An arginine on a short helix, met by both antibody chains in the starting model, marked this site on the thiamine biosynthesis protein ThiS from Alcaligenaceae. Every structure and binding outcome here was predicted by computation, and none was measured.

Target: MSTLHISVNGTEHNIASGTTLAQLIAHLQSTAGQADDPAAVATAVNEVFIPRPKRGDTVLSEGDQVFTFSPITGG

Starting antibody Fv, heavy and light variable domains: VH: EVQLVESGGGLVQPGGSLRLSCAASGFTLNNYIINWVRQAPGKGLEWVGQIILFRRSATTHYAESVKGRFTISRDDSKNSLYLQMNSLKTEDTAVYYCAREKLDGLIPRYWGQGTTVTVSS VL: DIVMTQTPLSLSVTPGQPASISCKSSQSLVDSDGIIYLNWVLQKPGQSPQRLIYEGSNRASGVPDRFSGSGSGTDFTLKISRVEAEDVGVYYCMQSYDLPTFGQGTKLEIK

This is the structural model for those sequences.
């Protein structure tokens, strides 16, 4: 089984080959004890913003730099 | 207060070019999506394109009807976006709006008043 | 492109009566997490468009509770429980699942 080395907000993570951004976000929320709420986070990979519907089609690669942040909420 | 003001509309012949501006105030052009939406006379809304502003990068997308002819760009020193329109067709005649949405916001919250582009012989 | 089809294209309603607008998409607007990428926009006469409903059923700030959105998959409905004179304008459904597209619009008039 291949393991990829990526970063999430500058912190190193080891993930299985074939992991999508959607799966990574769900995993991070689960390990942080947060609700499974994909709308609670915005994401980018290698400085490119990844829209929420496209996370499931974004397969991560060795050395990817994932950035997560709170979306700007507004009424 | 958040405002967007479109300008640069006018009368142009088919095949001509025009540059529209979208001046932003009340926020900086970072970590937002800015959409261009147009409305032909008596017709409905049509999405034209967007610029996704994330940190130091900008990603653009365009409707098939304008791809290769229209280009969206940013000028942070003027807190403005531009829609460069080349090879204009009579079908491009419309009121053009810029509209801001937050990243993954789903729907623009703030819309400008629009600027009118007329393409005719 | 995802095609959005609205019906009817025009409504004439007596004040105080309900109104219903249908929006159908050429593919599902629901992602694997159950998020609905169908939105509603209102353009009142002489005004710029304004947001009305997002994520299928959530009212935007300042939108009266007589407006409700429902549906999932490819079939969506906007309802106004009791139409008022201020509700006149053109209603558009808009998908944000992929690059945005709008329905044709439904013009609401007071009879």
């Amino acid at each position: 089984m291949s393991t990829l080395h990526i970063s999430v907000n500058g912190t190193e993570h080891n993930i299985a080959s074939g992991t999508t951004l959607a799966q990574l976000i769900a995993h991070l929320q689960s390990t942080a004890g947060q609700a499974d709420d994909p709308a609670a986070v915005a994401t980018a990979v290698n400085e490119v913003f990844i829209p929420r519907p496209k996370r499931g089609d974004t397969v991560l690669s060795e050395g990817d730099q994932v950035f997560t942040f709170s979306p700007i909420t507004g009424g | 207060e958040v405002q967007l003001v479109e300008s640069g509309g006018g009368l142009v012949q088919p095949g001509g070019s025009l540059r529209l501006s979208c001046a932003a105030s009340g926020f900086t052009l970072n970590n937002y999506i800015i959409n261009w939406v147009r409305q032909a006379p008596g017709k409905g809304l049509e999405w034209v394109g967007q610029i996704i502003l994330f940190r130091r990068s900008a990603t653009t997308h365009y409707a098939e009807s304008v791809k290769g002819r229209f280009t969206i760009s940013r000028d942070d020193s003027k807190n403005s976006l531009y829609l460069q329109m080349n090879s204009l067709k009579t079908e491009d005649t419309a009121v053009y709006y810029c509209a801001r949405e937050k990243l993954d916001g789903l729907i623009p919250r703030y819309w400008g008043q629009g600027t009118t582009v007329t393409v005719s012989s | 492109d995802i095609v959005m089809t609205q019906t009817p294209l025009s409504l004439s309603v007596t004040p105080g009566q309900p109104a219903s607008i249908s929006c159908k998409s050429s593919q599902s607007l629901v992602d694997s997490d159950g998020i609905i990428y169908l939105n509603w926009v209102l353009q009142k006469p002489g005004q710029s468009p304004q947001r009305l409903i997002y994520e299928g059923s959530n009212r935007a700030s300042g939108v009266p509770d007589r407006f409700s959105g429902s549906g999932s998959g490819t079939d969506f409905t906007l309802k106004i429980s009791r139409v008022e004179a201020e509700d006149v304008g053109v209603y558009y459904c808009m998908q944000s699942y992929d690059l945005p597209t709008f329905g044709q619009g439904t013009k609401l008039e007071i009879k």

Numbering ran sequentially along each chain. The arginine, target R52, met heavy D104 and light Y37 and E55. Nearby, heavy I52, F54 and L103 covered a hydrophobic patch around target F49 and F69.

## Mutant 1

Heavy I52→P with heavy R55→K came out far behind the starting design in the prediction. The original residues had touched target F49 and formed a salt bridge with target E47, respectively. The mutant could not be placed reliably, so distortion of CDR-H2 by proline remained a guess.

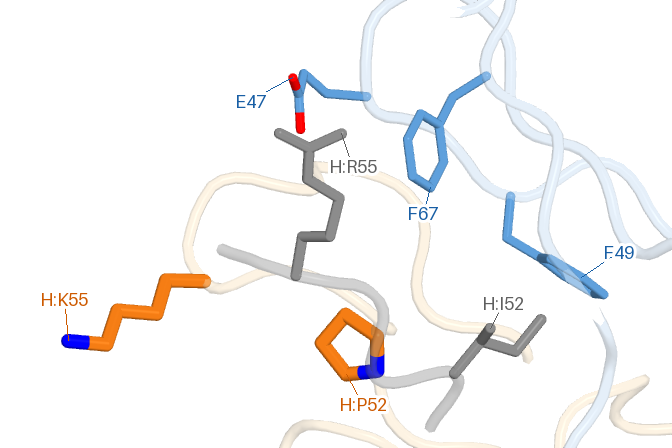
Heavy I52→P and R55→K overlaid on the earlier pose, with old side chains gray, new ones orange and target E47, F49 and F67 blue. These views use one predicted model apiece and draw its polar contacts as dashes; the text goes by what most predictions agree on, which may be fewer bonds.

## Mutant 2

Heavy S57→Y and light I35→Y left the prediction about level, and neither was kept. Heavy Y57 hydrogen-bonded to target E47, whose backbone the serine had bound. Light Y35 exchanged a glancing contact with target R52 for packing on P38 and A39 and a hydrogen bond to D37. The added contacts brought no evident gain.

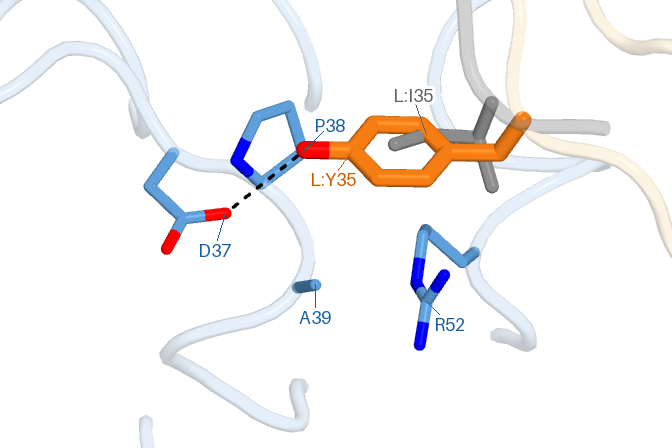
Light I35→Y beside target D37, P38, A39 and R52.

## Mutant 3

Heavy I52→F, heavy R55→H and light S61→Q were disfavored by the calculation. Light S61 had made no stable contact, which cast suspicion on the heavy residues facing target F49 and E47. No dependable pose emerged to confirm this.

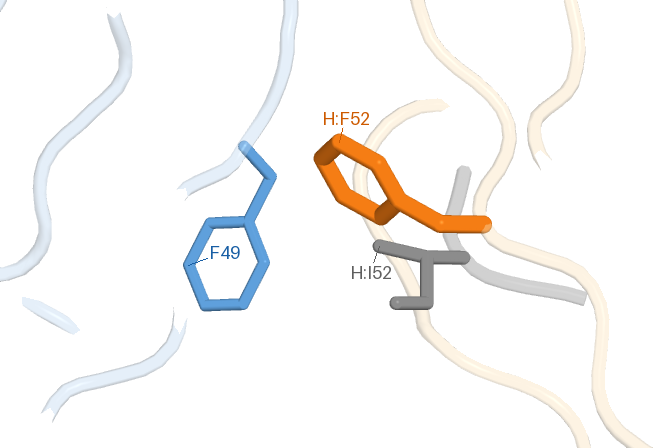
Heavy I52→F overlaid on the earlier pose, beside target F49.

## Mutant 4

Heavy K102→I with heavy L106→Y made little predicted difference, so the starting design remained the current lead. The isoleucine rested on target T73, which the lysine had only brushed, while the tyrosine, like the leucine, scarcely reached target R52.

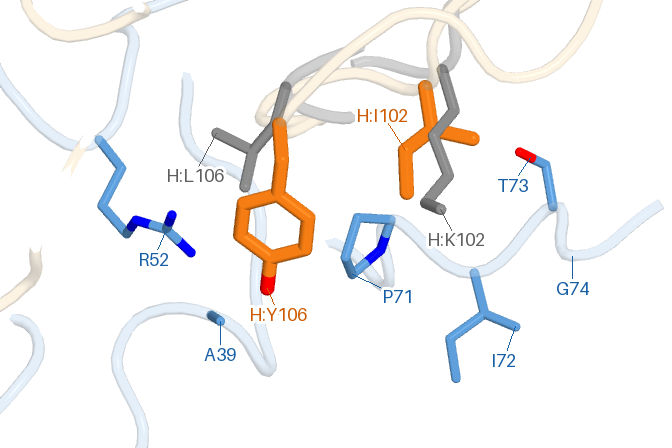
Heavy K102→I and L106→Y near target R52, I72 and T73.

## Mutant 5

Heavy S57→D plus heavy D104→E gave a poorer predicted binder. Heavy S57 had bonded to the backbone of target E47, and heavy D104 had held target R52 and formed a salt bridge with target R55. A new acid beside target E47 may have been repelled, but the pose was too uncertain to tell.

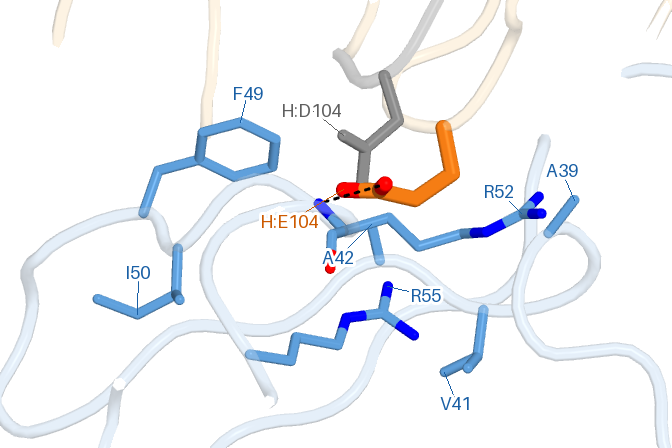
Heavy D104→E among target F49, R52 and R55.

## Mutant 6

Heavy D104→Q and light D33→Y were computed to be favorable, and this mutant became the current lead. The glutamine gave up the salt bridge to target R55 and the hydrogen bonds to R52, lying against target A42, F49, R52 and P71. Light Y33 extended the aspartate's contact with target P38 to A39, R52 and R55, hydrogen-bonding to the last. Broader packing plausibly outweighed the lost charge pair, though neither substitution was tested alone.

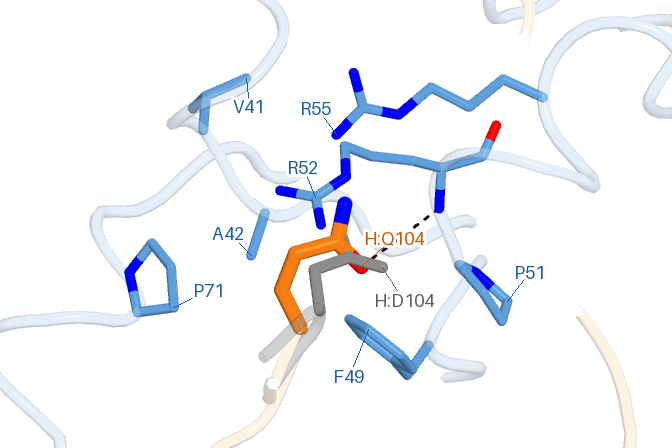
Heavy D104→Q with target A42, F49, R52, R55 and P71.

## Mutant 7

Heavy I52→V, heavy F54→Y and light Y37→H came out behind the current lead in the prediction. The valine still touched target F49, and heavy Y54 gained F49 but left target F67. Light H37 kept target P53 while losing the tyrosine's packing and hydrogen bond with R52. Either loss could have mattered.

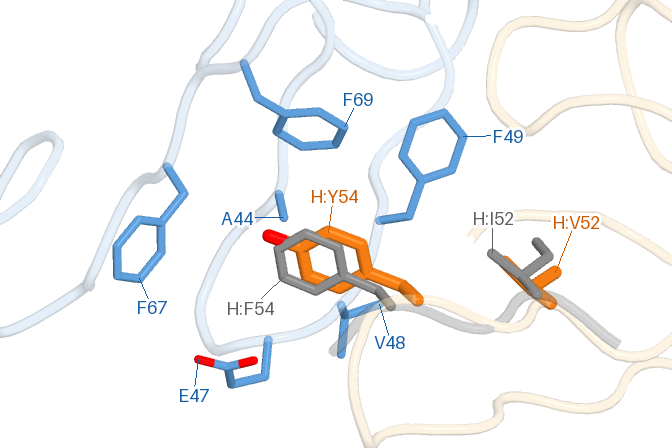
Heavy F54→Y and I52→V against target A44, F49, F67 and F69.

## Mutant 8

The calculation strongly disfavored heavy I52→V with light Y37→W. The valine again met target F49, and the tryptophan covered target R52 and P53 without the tyrosine's hydrogen bond. Elsewhere, heavy Q104 left target F49 as heavy F54 gained it. These modest shifts did not explain so large a drop.

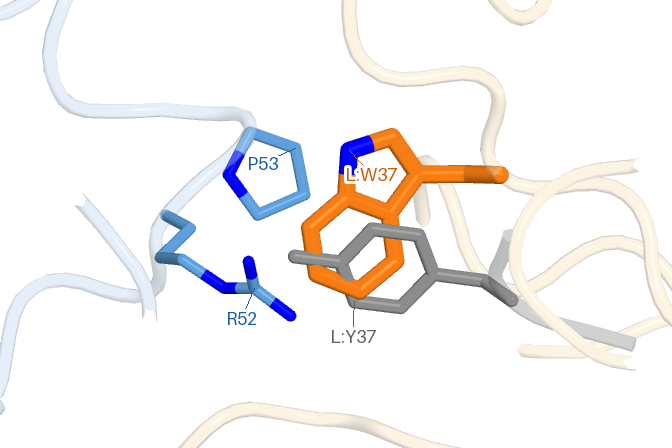
Light Y37→W beside target R52 and P53.

## Mutant 9

Heavy F54→M, heavy A58→V and light Y37→W were computed to be unfavorable. The methionine reached target F49 but lost E47 and F67, and heavy R55 lost its salt bridge to target E47. Heavy V58 stayed off the interface, and light W37 again packed without a hydrogen bond. A looser CDR-H2 was one possible cause.

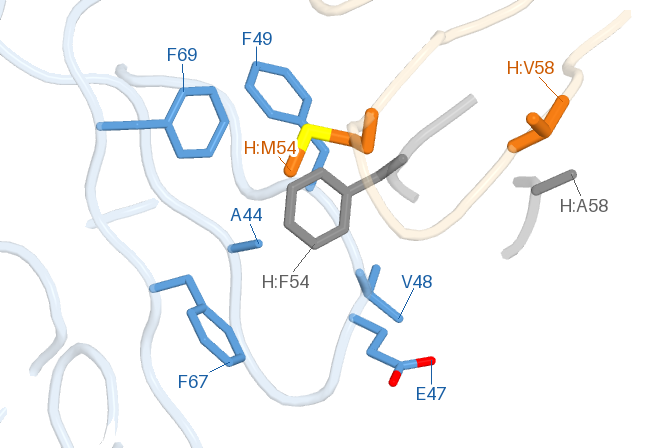
Heavy F54→M and A58→V near target E47, F49, F67 and F69.

## Mutant 10

Heavy A58→V, heavy R109→E and light Y37→W came out ahead in the prediction and were carried forward. Neither heavy position touched the target steadily, before or after, and light W37 lay on target R52 and P53. Heavy F54 shifted from target E47 toward T43 and F49, while heavy N31 gained target F69. The tryptophan had now appeared in both losses and a gain, so its companions probably decided the outcomes.

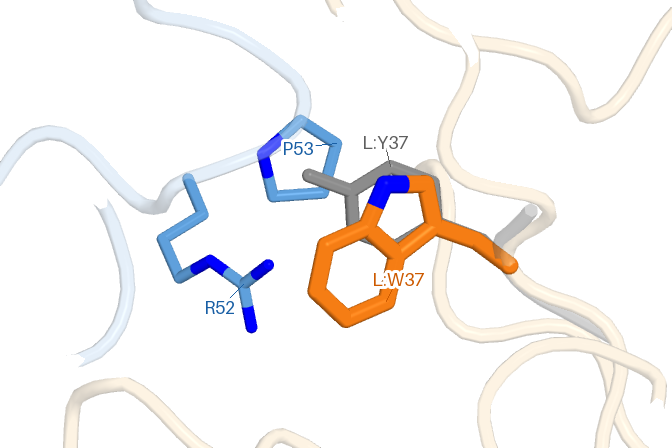
Light Y37→W at target R52 and P53, with the old binder overlaid on the new pose.

## Mutant 11

Heavy R56→N, heavy L106→R and light Y97→D produced a far poorer predicted binder. Heavy position 56 lost a salt bridge to target E47, and heavy 106 traded packing on target P51 and P53 for a salt bridge to D37. Light D97 only grazed target P53, where the tyrosine had rested. Uncovering that nonpolar proline ring may have been costly.

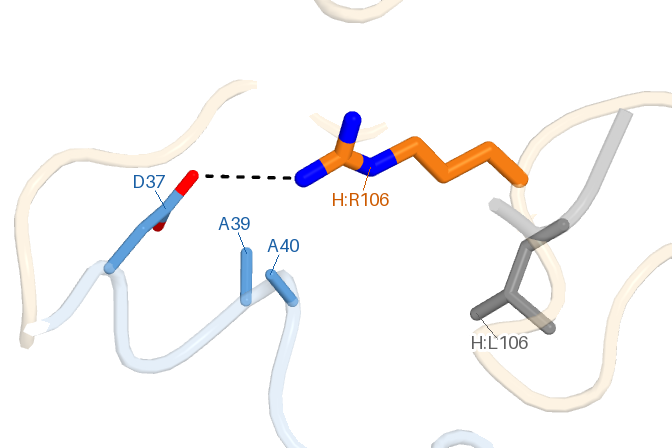
Heavy L106→R near target D37, A39 and A40, with the old binder overlaid on the new pose.

## Mutant 12

Heavy F54→M with heavy S57→I was favored by the calculation and became the current lead. The methionine lay along target A42, T43 and A44 and against F49, F67 and T68. The isoleucine replaced the serine's hydrogen bond with packing on target A44, E47 and F67, and heavy T59 gained a hydrogen bond to the backbone of target F49. Given mutant 9, methionine seemed to depend on its setting, perhaps on this hydrophobic neighbor.

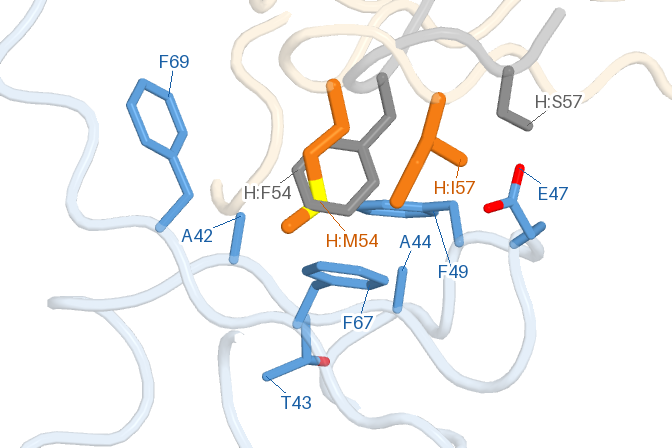
Heavy F54→M and S57→I against target A42, T43, A44, E47, F49 and F67.

## Mutant 13

Heavy L103→H, light S32→Y and light I35→V fell far behind in the prediction. The leucine had sat against target A42, F49 and F69, whereas the histidine merely skimmed A39. Light Y32 settled more closely on target A22 and G56, and light V35 lost a faint contact with target R52. Placing a polar ring at the hydrophobic patch was the likeliest cost.

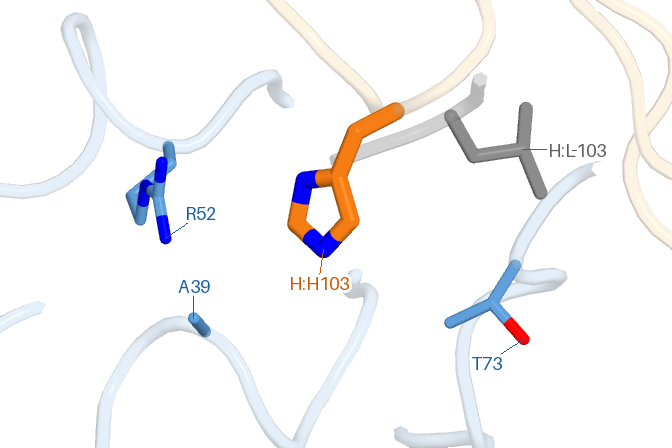
Heavy L103→H near target A39, R52 and T73, with the old binder overlaid on the new pose.

## Mutant 14

Heavy I107→A and light I35→T yielded a better predicted binder, and both were kept. The heavy position stayed clear of the target, and the light one still only brushed target R52. Light Y33 gained packing on target A22 and R55, suggesting an indirect effect, but the substituted residues' own contacts offered no explanation.

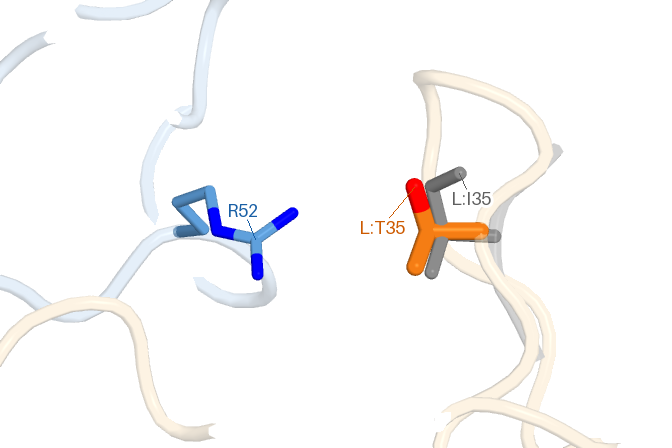
Light I35→T near target R52.

## Mutant 15

Heavy N31→I, light Y33→L and light D98→I were computed to be strongly unfavorable. Heavy I31 preserved the contact with target F69. Light L33 held target P38 but lost A22 and R55, and light I98 removed the salt bridge to target K54. Aliphatic side chains apparently suited this basic stretch poorly.

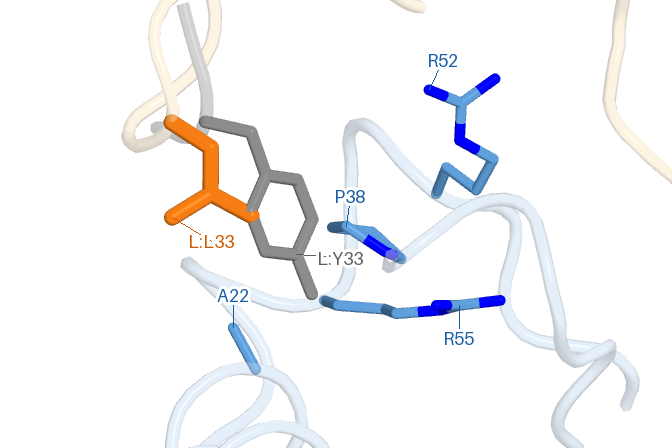
Light Y33→L among target A22, P38, R52 and R55.

## Mutant 16

Heavy I52→T with heavy L103→W was heavily disfavored by the calculation. The threonine still met target F49. The tryptophan left the leucine's partners, target F49 and F69, for V41 and P71, and heavy M54 came off target A42 and T43. The indole was possibly too bulky for the leucine's place.

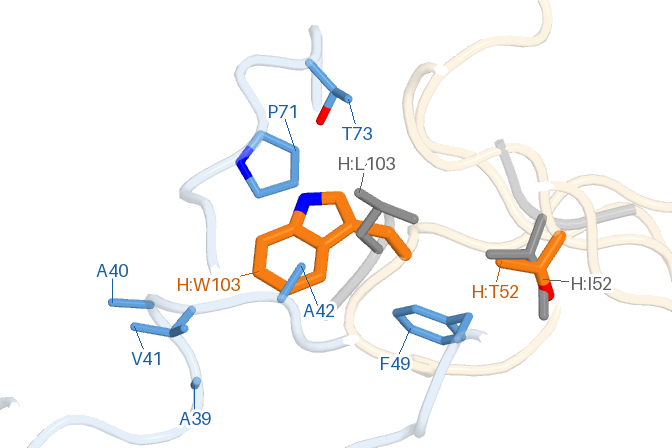
Heavy L103→W and I52→T near target V41, A42, F49 and P71.

## Mutant 17

With heavy N31→Y and light D31→F, the design came out far behind in the prediction. The smaller polar residues had leaned on target F69 and P53, respectively. Aromatic rings may have crowded those spots, though no trustworthy pose was available to check.

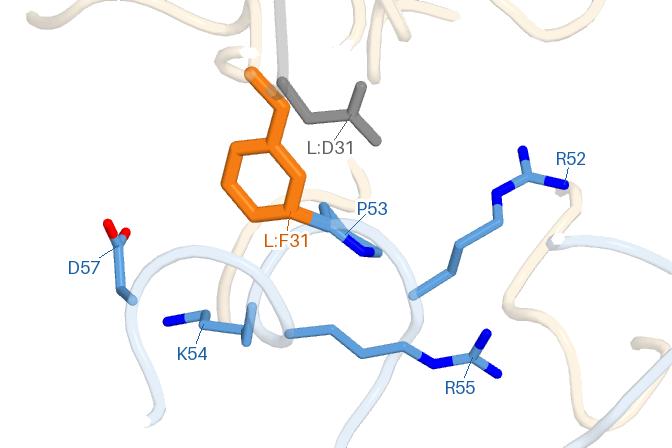
Light D31→F near target R52, P53 and K54.

## Mutant 18

Heavy R55→W, I57→L and Q104→Y made a much poorer predicted binder. The tryptophan kept target F67 but lost F69, and the leucine kept target E47 but lost A44 and F67. The tyrosine retained the backbone hydrogen bond to target R52 while moving from I72 to A39 and P71. Light D98 also lost its salt bridge to target K54, so the cost was probably shared.

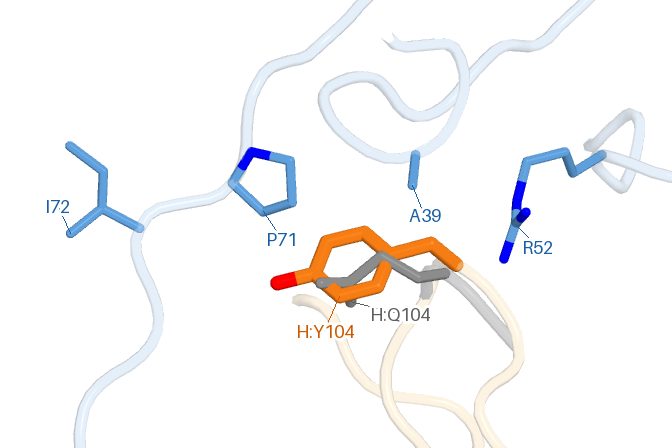
Heavy Q104→Y beside target A39, R52, P71 and I72.

## Final design

Mutant 14 was the best overall, far ahead of the start in the prediction. It carried heavy F54→M, S57→I, A58→V, D104→Q, I107→A and R109→E, with light D33→Y, I35→T and Y37→W.

Final sequence: VH: EVQLVESGGGLVQPGGSLRLSCAASGFTLNNYIINWVRQAPGKGLEWVGQIILMRRIVTTHYAESVKGRFTISRDDSKNSLYLQMNSLKTEDTAVYYCAREKLQGLAPEYWGQGTTVTVSS VL: DIVMTQTPLSLSVTPGQPASISCKSSQSLVDSYGTIWLNWVLQKPGQSPQRLIYEGSNRASGVPDRFSGSGSGTDFTLKISRVEAEDVGVYYCMQSYDLPTFGQGTKLEIK

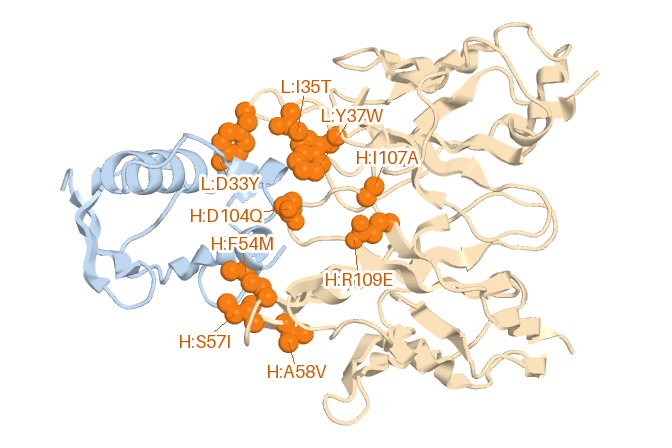
The final complex, with the target pale blue, the binder pale orange and side chains that differ from the start as orange spheres.

## What the target wanted

The predictions favored nonaromatic hydrophobic side chains over target F49 and the strands bearing A42, A44, F67 and F69, supplied by heavy I52, M54, I57 and L103. Heavy N31 and R55 flanked that patch, and heavy T59 bonded to its backbone. Around target R52, P53 and R55, they favored neutral heavy Q104 and aromatic light Y33, W37 and Y97, with acidic light E55 and D98 paired to target R52 and K54.

Because substitutions came in groups, the warnings applied to combinations. The calculation disfavored every mutant that replaced heavy I52 or R55, put a polar or bulky ring at heavy 103, placed aromatics at position 31 of both chains, or stripped the light chain of the rings at 33 and 97 or the acid at 98.